A binder at this site on the branched-chain amino acid ABC transporter permease had to grip a surface rich in lysine, arginine and glutamate, spread over helices and loops. The chemical problem was to cover the nonpolar parts of that surface while leaving its charges and exposed backbone groups with suitable partners.

Target sequence: MWDHIQKYWLTYAMGIVAGGLGALWKWVRGKFRTLDAMKEANLALLHDRLYQGCKHYIAQGHIDVDSLKNIEYLYRAYHALGGNGTGTELYTRVQKLPIKED

Starting antibody Fv: VH: EVQLVESGGGLVQPGRSLRLSCTASGFTSDNRRMSWVRQAPGKGLEWVAEIIKGVIEPHTEYAESVKGRFTISRDDSKSIVYLQMNSLRTEDTALYYCTRVINEVDDDEKDYYYYIDVWGKGTTVTVSS VL: DIQMTQSPSSVSASVGDRVTITCRASQSVENILNWYQQKPGKAPKLLIYAATRLQSGVPSRFSGSGSGTDFTLTISSLQPEDFASYFCQQDYGFTSTFGGGTKVEME

All structures were modelled, so every effect on binding is a prediction and not a measurement. Numbering runs sequentially along each chain. Binder residues are marked HC (heavy chain) or LC (light chain), and unmarked residues belong to the target.

In the starting design, HC V55 and HC I56 of CDR-H2 lay against the helical stretch from V65 to Y73, and both hydrogen-bonded to E72 through their backbones. CDR-H3 reached the loops around H62 and P98, while residues from both chains surrounded K96. This design was the first parent, and a parent was replaced only when a variant ranked above it.

HC R33L/V55E/E57Y ranked far worse than the parent. HC R33 had rested against K96 despite their like charges, HC V55 had contacted V65, L68 and K69, and HC E57 had only grazed E72 and R76. The variant could not be placed reliably on the target. A glutamate on a nonpolar patch beside E72 may have been costly, but the three edits were not separated.

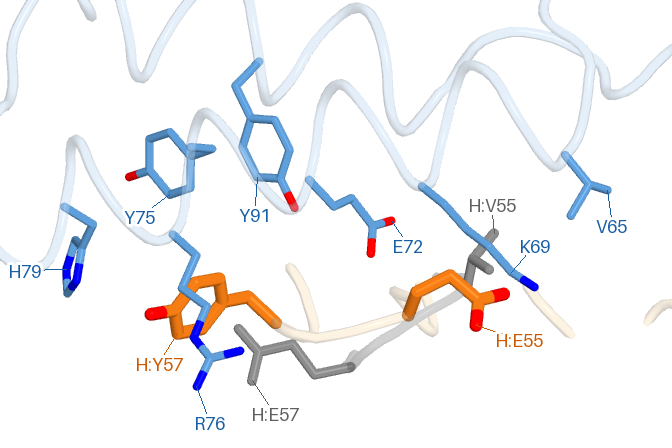
HC V55E/E57Y near V65, K69, E72 and R76, with old side chains in gray, new ones in orange and target residues in blue. Each close-up shows one of several predicted models, with close polar atoms joined by dashes; a bond that most other predictions lack is treated as absent in the text.

For LC F94H, the predicted effect was neutral. The CDR-L3 phenylalanine had touched E89 and T92, whereas histidine kept only T92, and a salt bridge appeared elsewhere between HC E57 and R76. The phenyl ring seemed dispensable, but the edit was not kept.

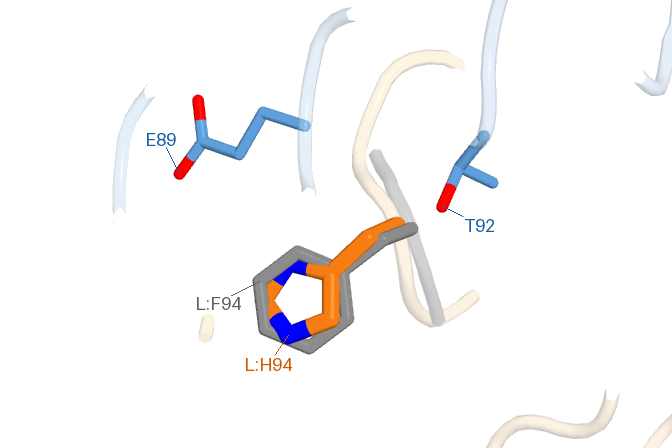
LC F94H beside E89 and T92.

HC I52P was computed to be strongly unfavorable. The isoleucine had leaned on Q95, and no dependable binding geometry emerged with proline. Proline offers less nonpolar reach and restricts the backbone, either of which could have unsettled CDR-H2.

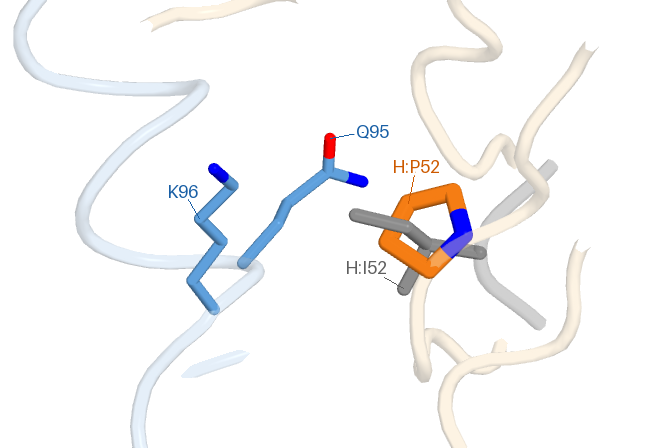
HC I52P with Q95 and K96.

HC R32V/E109W with LC F94Y underperformed the parent in silico. In CDR-H1, valine lost the hydrogen bond from HC R32 to the Q95 backbone and its contact with I99. At HC 109, tryptophan lay against H62, P98 and K100, replacing a hydrogen bond to H62 and a salt bridge to K100. LC Y94 kept the phenylalanine's contacts, and HC E57 paired with R76. The lost polar interactions plausibly outweighed these gains, though no single edit could be blamed.

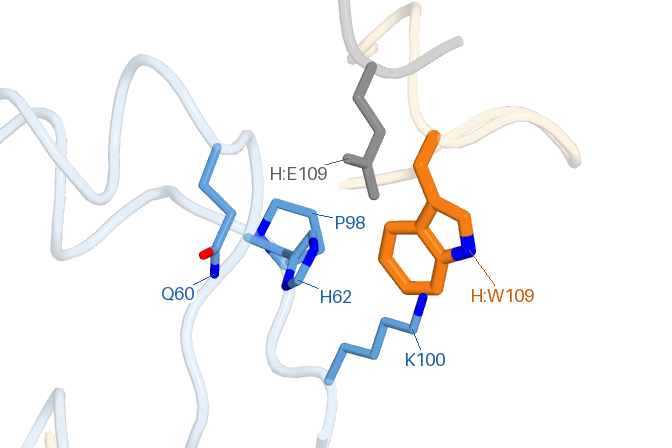
HC E109W among Q60, H62, P98 and K100.

LC G93A ranked level with the parent and was not carried forward. Both residues hydrogen-bonded to K96 through the backbone, an interaction that the added methyl group apparently left undisturbed.

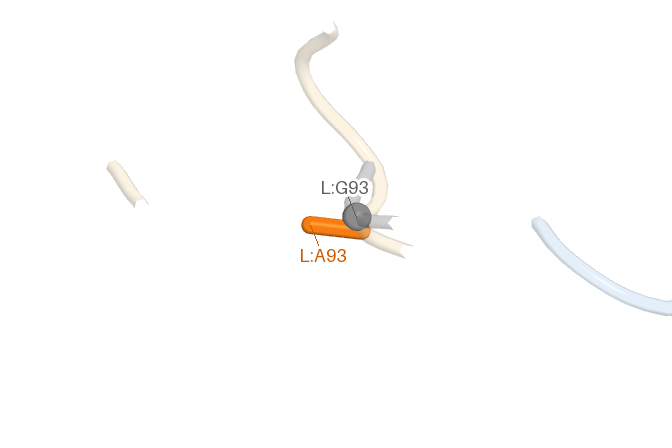
LC G93A, with no target residue close enough to be drawn.

The HC G54Y/Y114Q design was expected to be a much weaker binder. HC G54 had made only glancing contact with E72 and Q95, and HC Y114 had lain against K96. Modelling gave no trustworthy complex, so crowding at the glycine position and loss of the ring beside the lysine both remained possible causes.

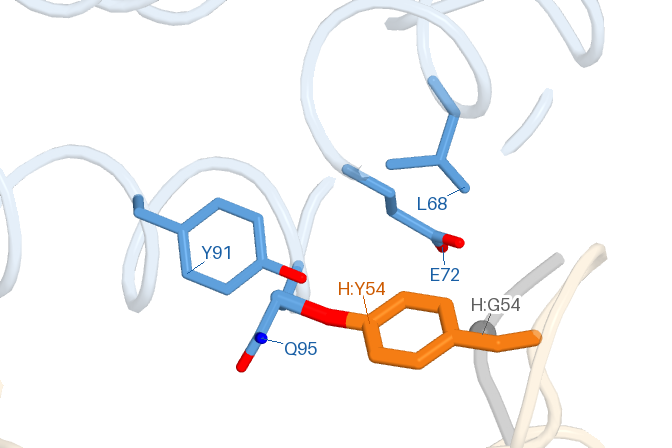
HC G54Y near L68, E72, Y91 and Q95.

The predicted effect of HC V55P/Y112L with LC G93R was negative. In the parent, HC V55 sat on the helix, HC Y112 touched L97 and hydrogen-bonded to the I58 backbone, and LC G93 bonded to K96. The new contacts were uncertain. Proline lacks a backbone NH, leucine lacks a hydroxyl, and arginine would add positive charge near K96, so any of the three might have contributed.

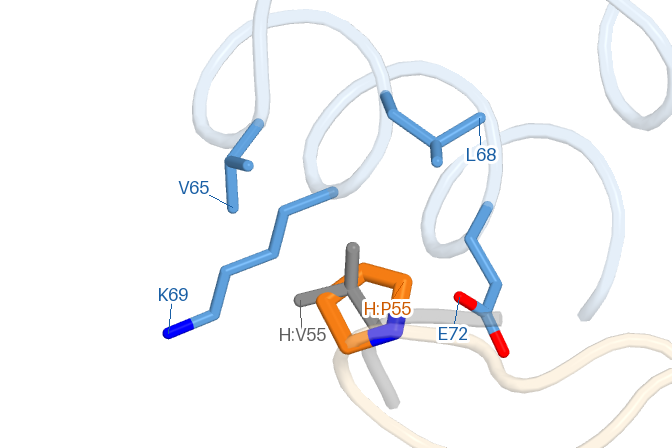
HC V55P with V65, L68, K69 and E72.

HC N103H ranked worse. The CDR-H3 asparagine had hydrogen-bonded to the K96 backbone, while histidine rested on P98 instead. This single edit suggested that the hydrogen bond was worth more than the contact made by the larger ring.

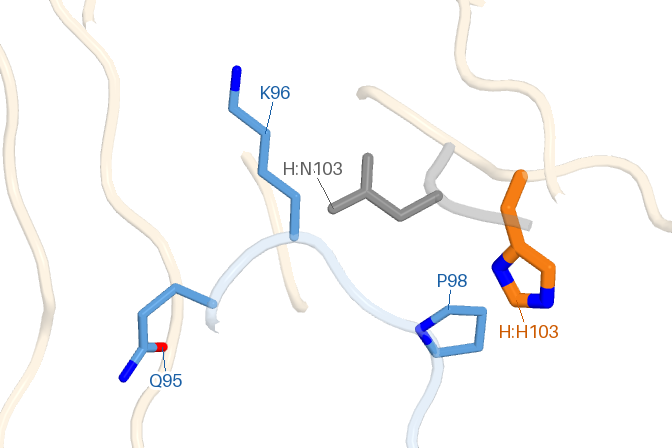
HC N103H beside Q95, K96 and P98.

HC I52D underperformed by a wide margin in silico. It removed the branched hydrocarbon next to Q95 and yielded no convincing bound arrangement. Since aspartate and proline both fared badly, the position probably depended on nonpolar bulk of the kind isoleucine supplied.

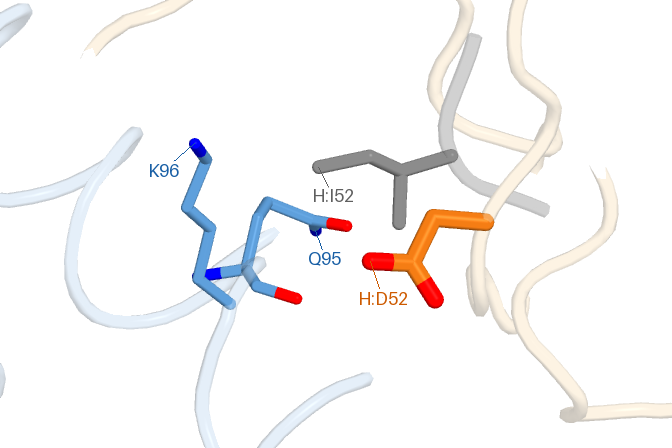
HC I52D with Q95 and K96.

HC V105Y with LC F94P outperformed the parent in silico and replaced it. The valine had reached only P98, but tyrosine spread across G61, H62, P98 and K100. HC N103 and HC Y112 also gained contact with P98, although HC Y112 lost its bond to the I58 backbone. LC P94 merely brushed E89 and T92, where phenylalanine had fitted more closely. Wider coverage of the two target loops was a likely explanation, but a contribution from proline stiffening CDR-L3 could not be excluded.

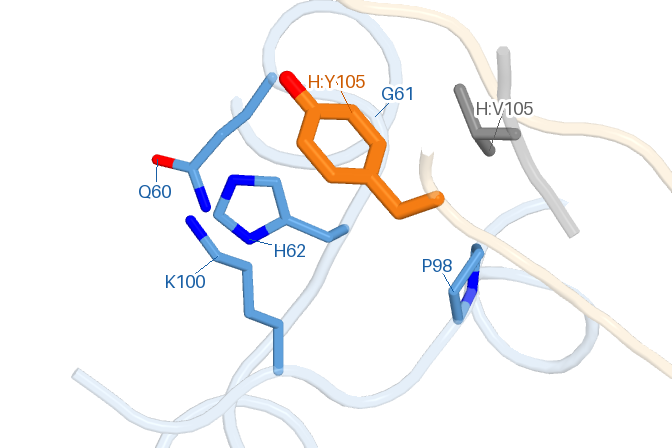
HC V105Y among G61, H62, P98 and K100.

Against this new parent, HC V55K/D107W was computed to be highly unfavorable. The edits removed the valine that met V65, L68 and K69 and the aspartate that formed a salt bridge with K100. No reliable placement was found. Putting lysine beside K69 and giving up a charge pair were both plausible penalties.

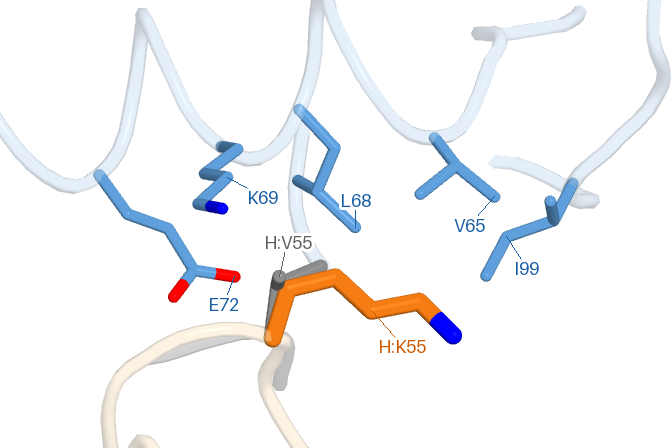
HC V55K near V65, L68, K69 and E72.

HC I56M made no appreciable difference to the ranking, so isoleucine stayed. Methionine preserved the contacts with K69, E72 and Y73 and the backbone hydrogen bond to E72, and it also reached R76. Its greater flexibility may have offset the extra contact.

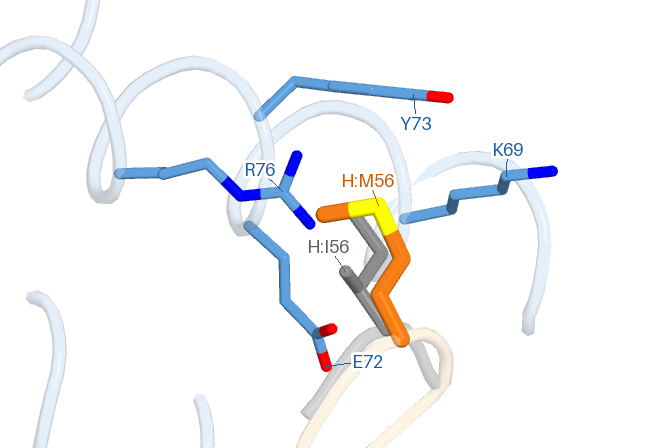
HC I56M with K69, E72, Y73 and R76.

The LC D91A design was expected to be a stronger binder and became the parent. Alanine gave up the salt bridge to K96 but kept the backbone hydrogen bond. HC R33 no longer held its charge close to K96 and bonded to the backbones of Q95 and L97. Meanwhile, hydrogen bonds from HC R32 to the Q95 backbone and from HC H59 to T92 disappeared. The benefit may therefore have been indirect, arising from a better setting for HC R33.

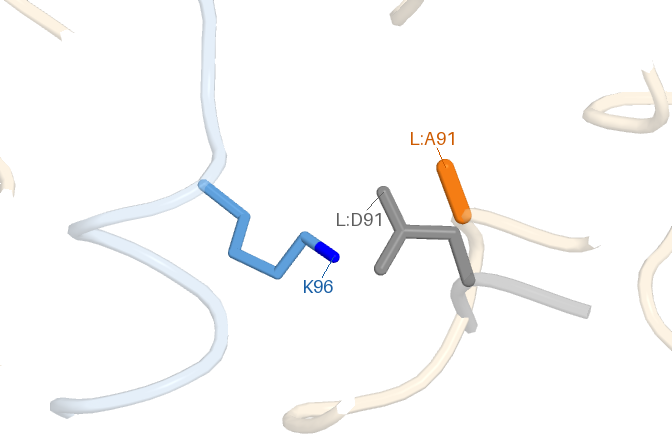
LC D91A beside K96.

HC G54K had a large negative predicted effect. Glycine had scarcely met E72, and the lysine variant had no well-defined bound position, so contacts did not explain the result. CDR-H2 may have needed glycine's small size or backbone freedom.

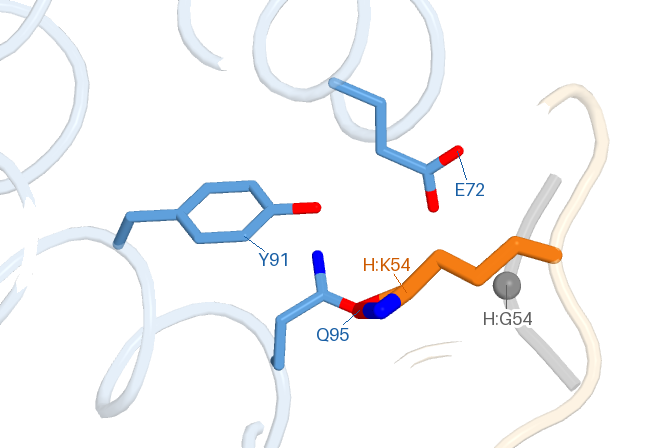
HC G54K near E72, Y91 and Q95.

HC N103S with LC I32L/A91D was computed to be favorable, and all three edits were carried forward. In the parent, HC N103 had only touched P98; serine kept that contact and hydrogen-bonded to the K96 backbone. LC 32, in CDR-L1, made no lasting target contact with either side chain. The return of LC D91 restored the salt bridge to K96. HC R33 again sat near that lysine's charge and lost its bonds to the Q95 and L97 backbones, while HC R32 bonded to both the backbone and side chain of Q95. The small serine was a plausible source of the gain, but it was not tested alone.

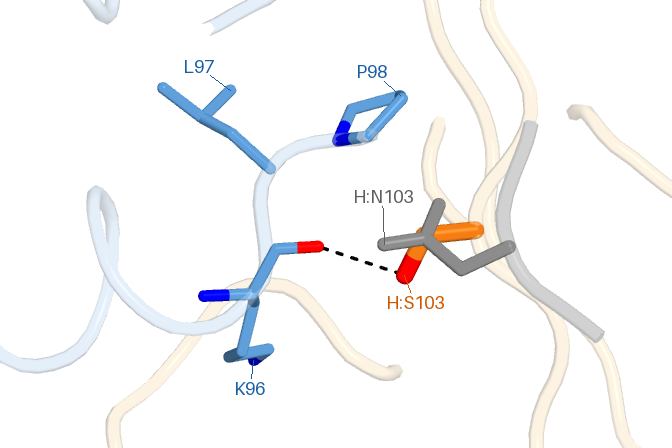
HC N103S with K96, L97 and P98.

HC G54E/S103Y ranked far below that parent. It replaced the glycine at the edge of E72 and Q95, along with the serine that bonded to the K96 backbone and touched P98. The complex could not be modelled with confidence, but the result agreed with earlier designs that had enlarged either position.

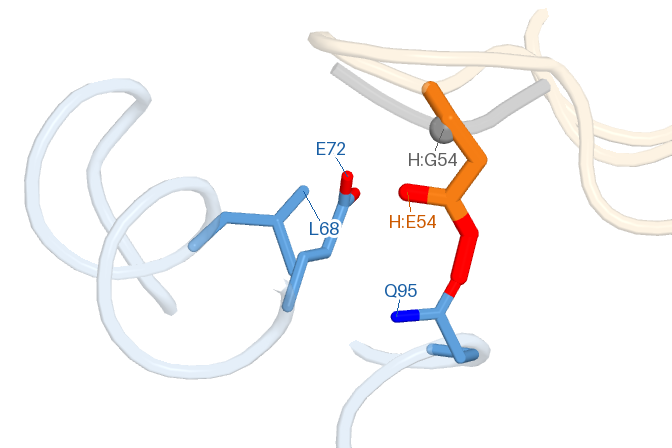
HC G54E near L68, E72 and Q95.

The best design overall carried HC N103S/V105Y and LC I32L/F94P. It ranked far better than the start, and its interface was predicted with moderate confidence.

Final sequence: VH: EVQLVESGGGLVQPGRSLRLSCTASGFTSDNRRMSWVRQAPGKGLEWVAEIIKGVIEPHTEYAESVKGRFTISRDDSKSIVYLQMNSLRTEDTALYYCTRVISEYDDDEKDYYYYIDVWGKGTTVTVSS VL: DIQMTQSPSSVSASVGDRVTITCRASQSVENLLNWYQQKPGKAPKLLIYAATRLQSGVPSRFSGSGSGTDFTLTISSLQPEDFASYFCQQDYGPTSTFGGGTKVEME

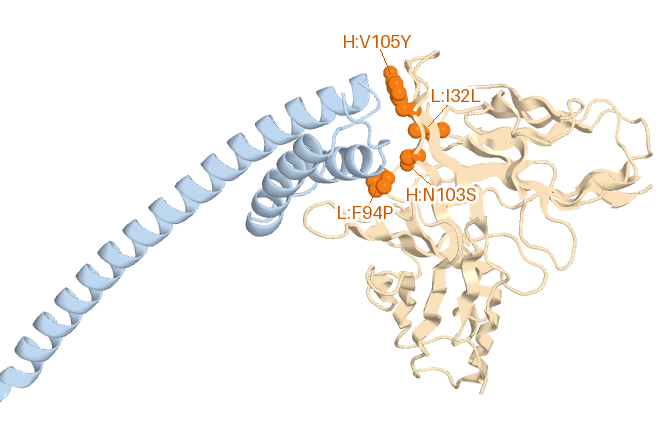
The whole final complex, with the target in pale blue, the binder in pale orange and side chains that differ from the start as orange spheres.

On the target's helices, the predictions favored a compact, nonpolar stretch of CDR-H2: isoleucine at HC 52 against Q95, glycine at HC 54, valine at HC 55 against V65, L68 and K69, and isoleucine or methionine at HC 56, with backbone hydrogen bonds to E72. On the loops, they favored designs with tyrosine at HC 105 spanning H62 and P98, and with acidic side chains available to K100. Around Q95 and K96, the preferred arrangement combined HC R32, a small hydrogen-bonding residue at HC 103, the ring of HC Y114 and the backbone of LC 91 to 93. The salt bridge from LC 91 appeared optional, and LC 94 seemed tolerant of change. The predictions argued against proline or aspartate at HC 52 and a bulky ring at HC 103. Every design that added a side chain at HC 54, put a charge or proline at HC 55, or exchanged an acidic partner of K100 for tryptophan also ranked worse, although most of those edits came in combination with others.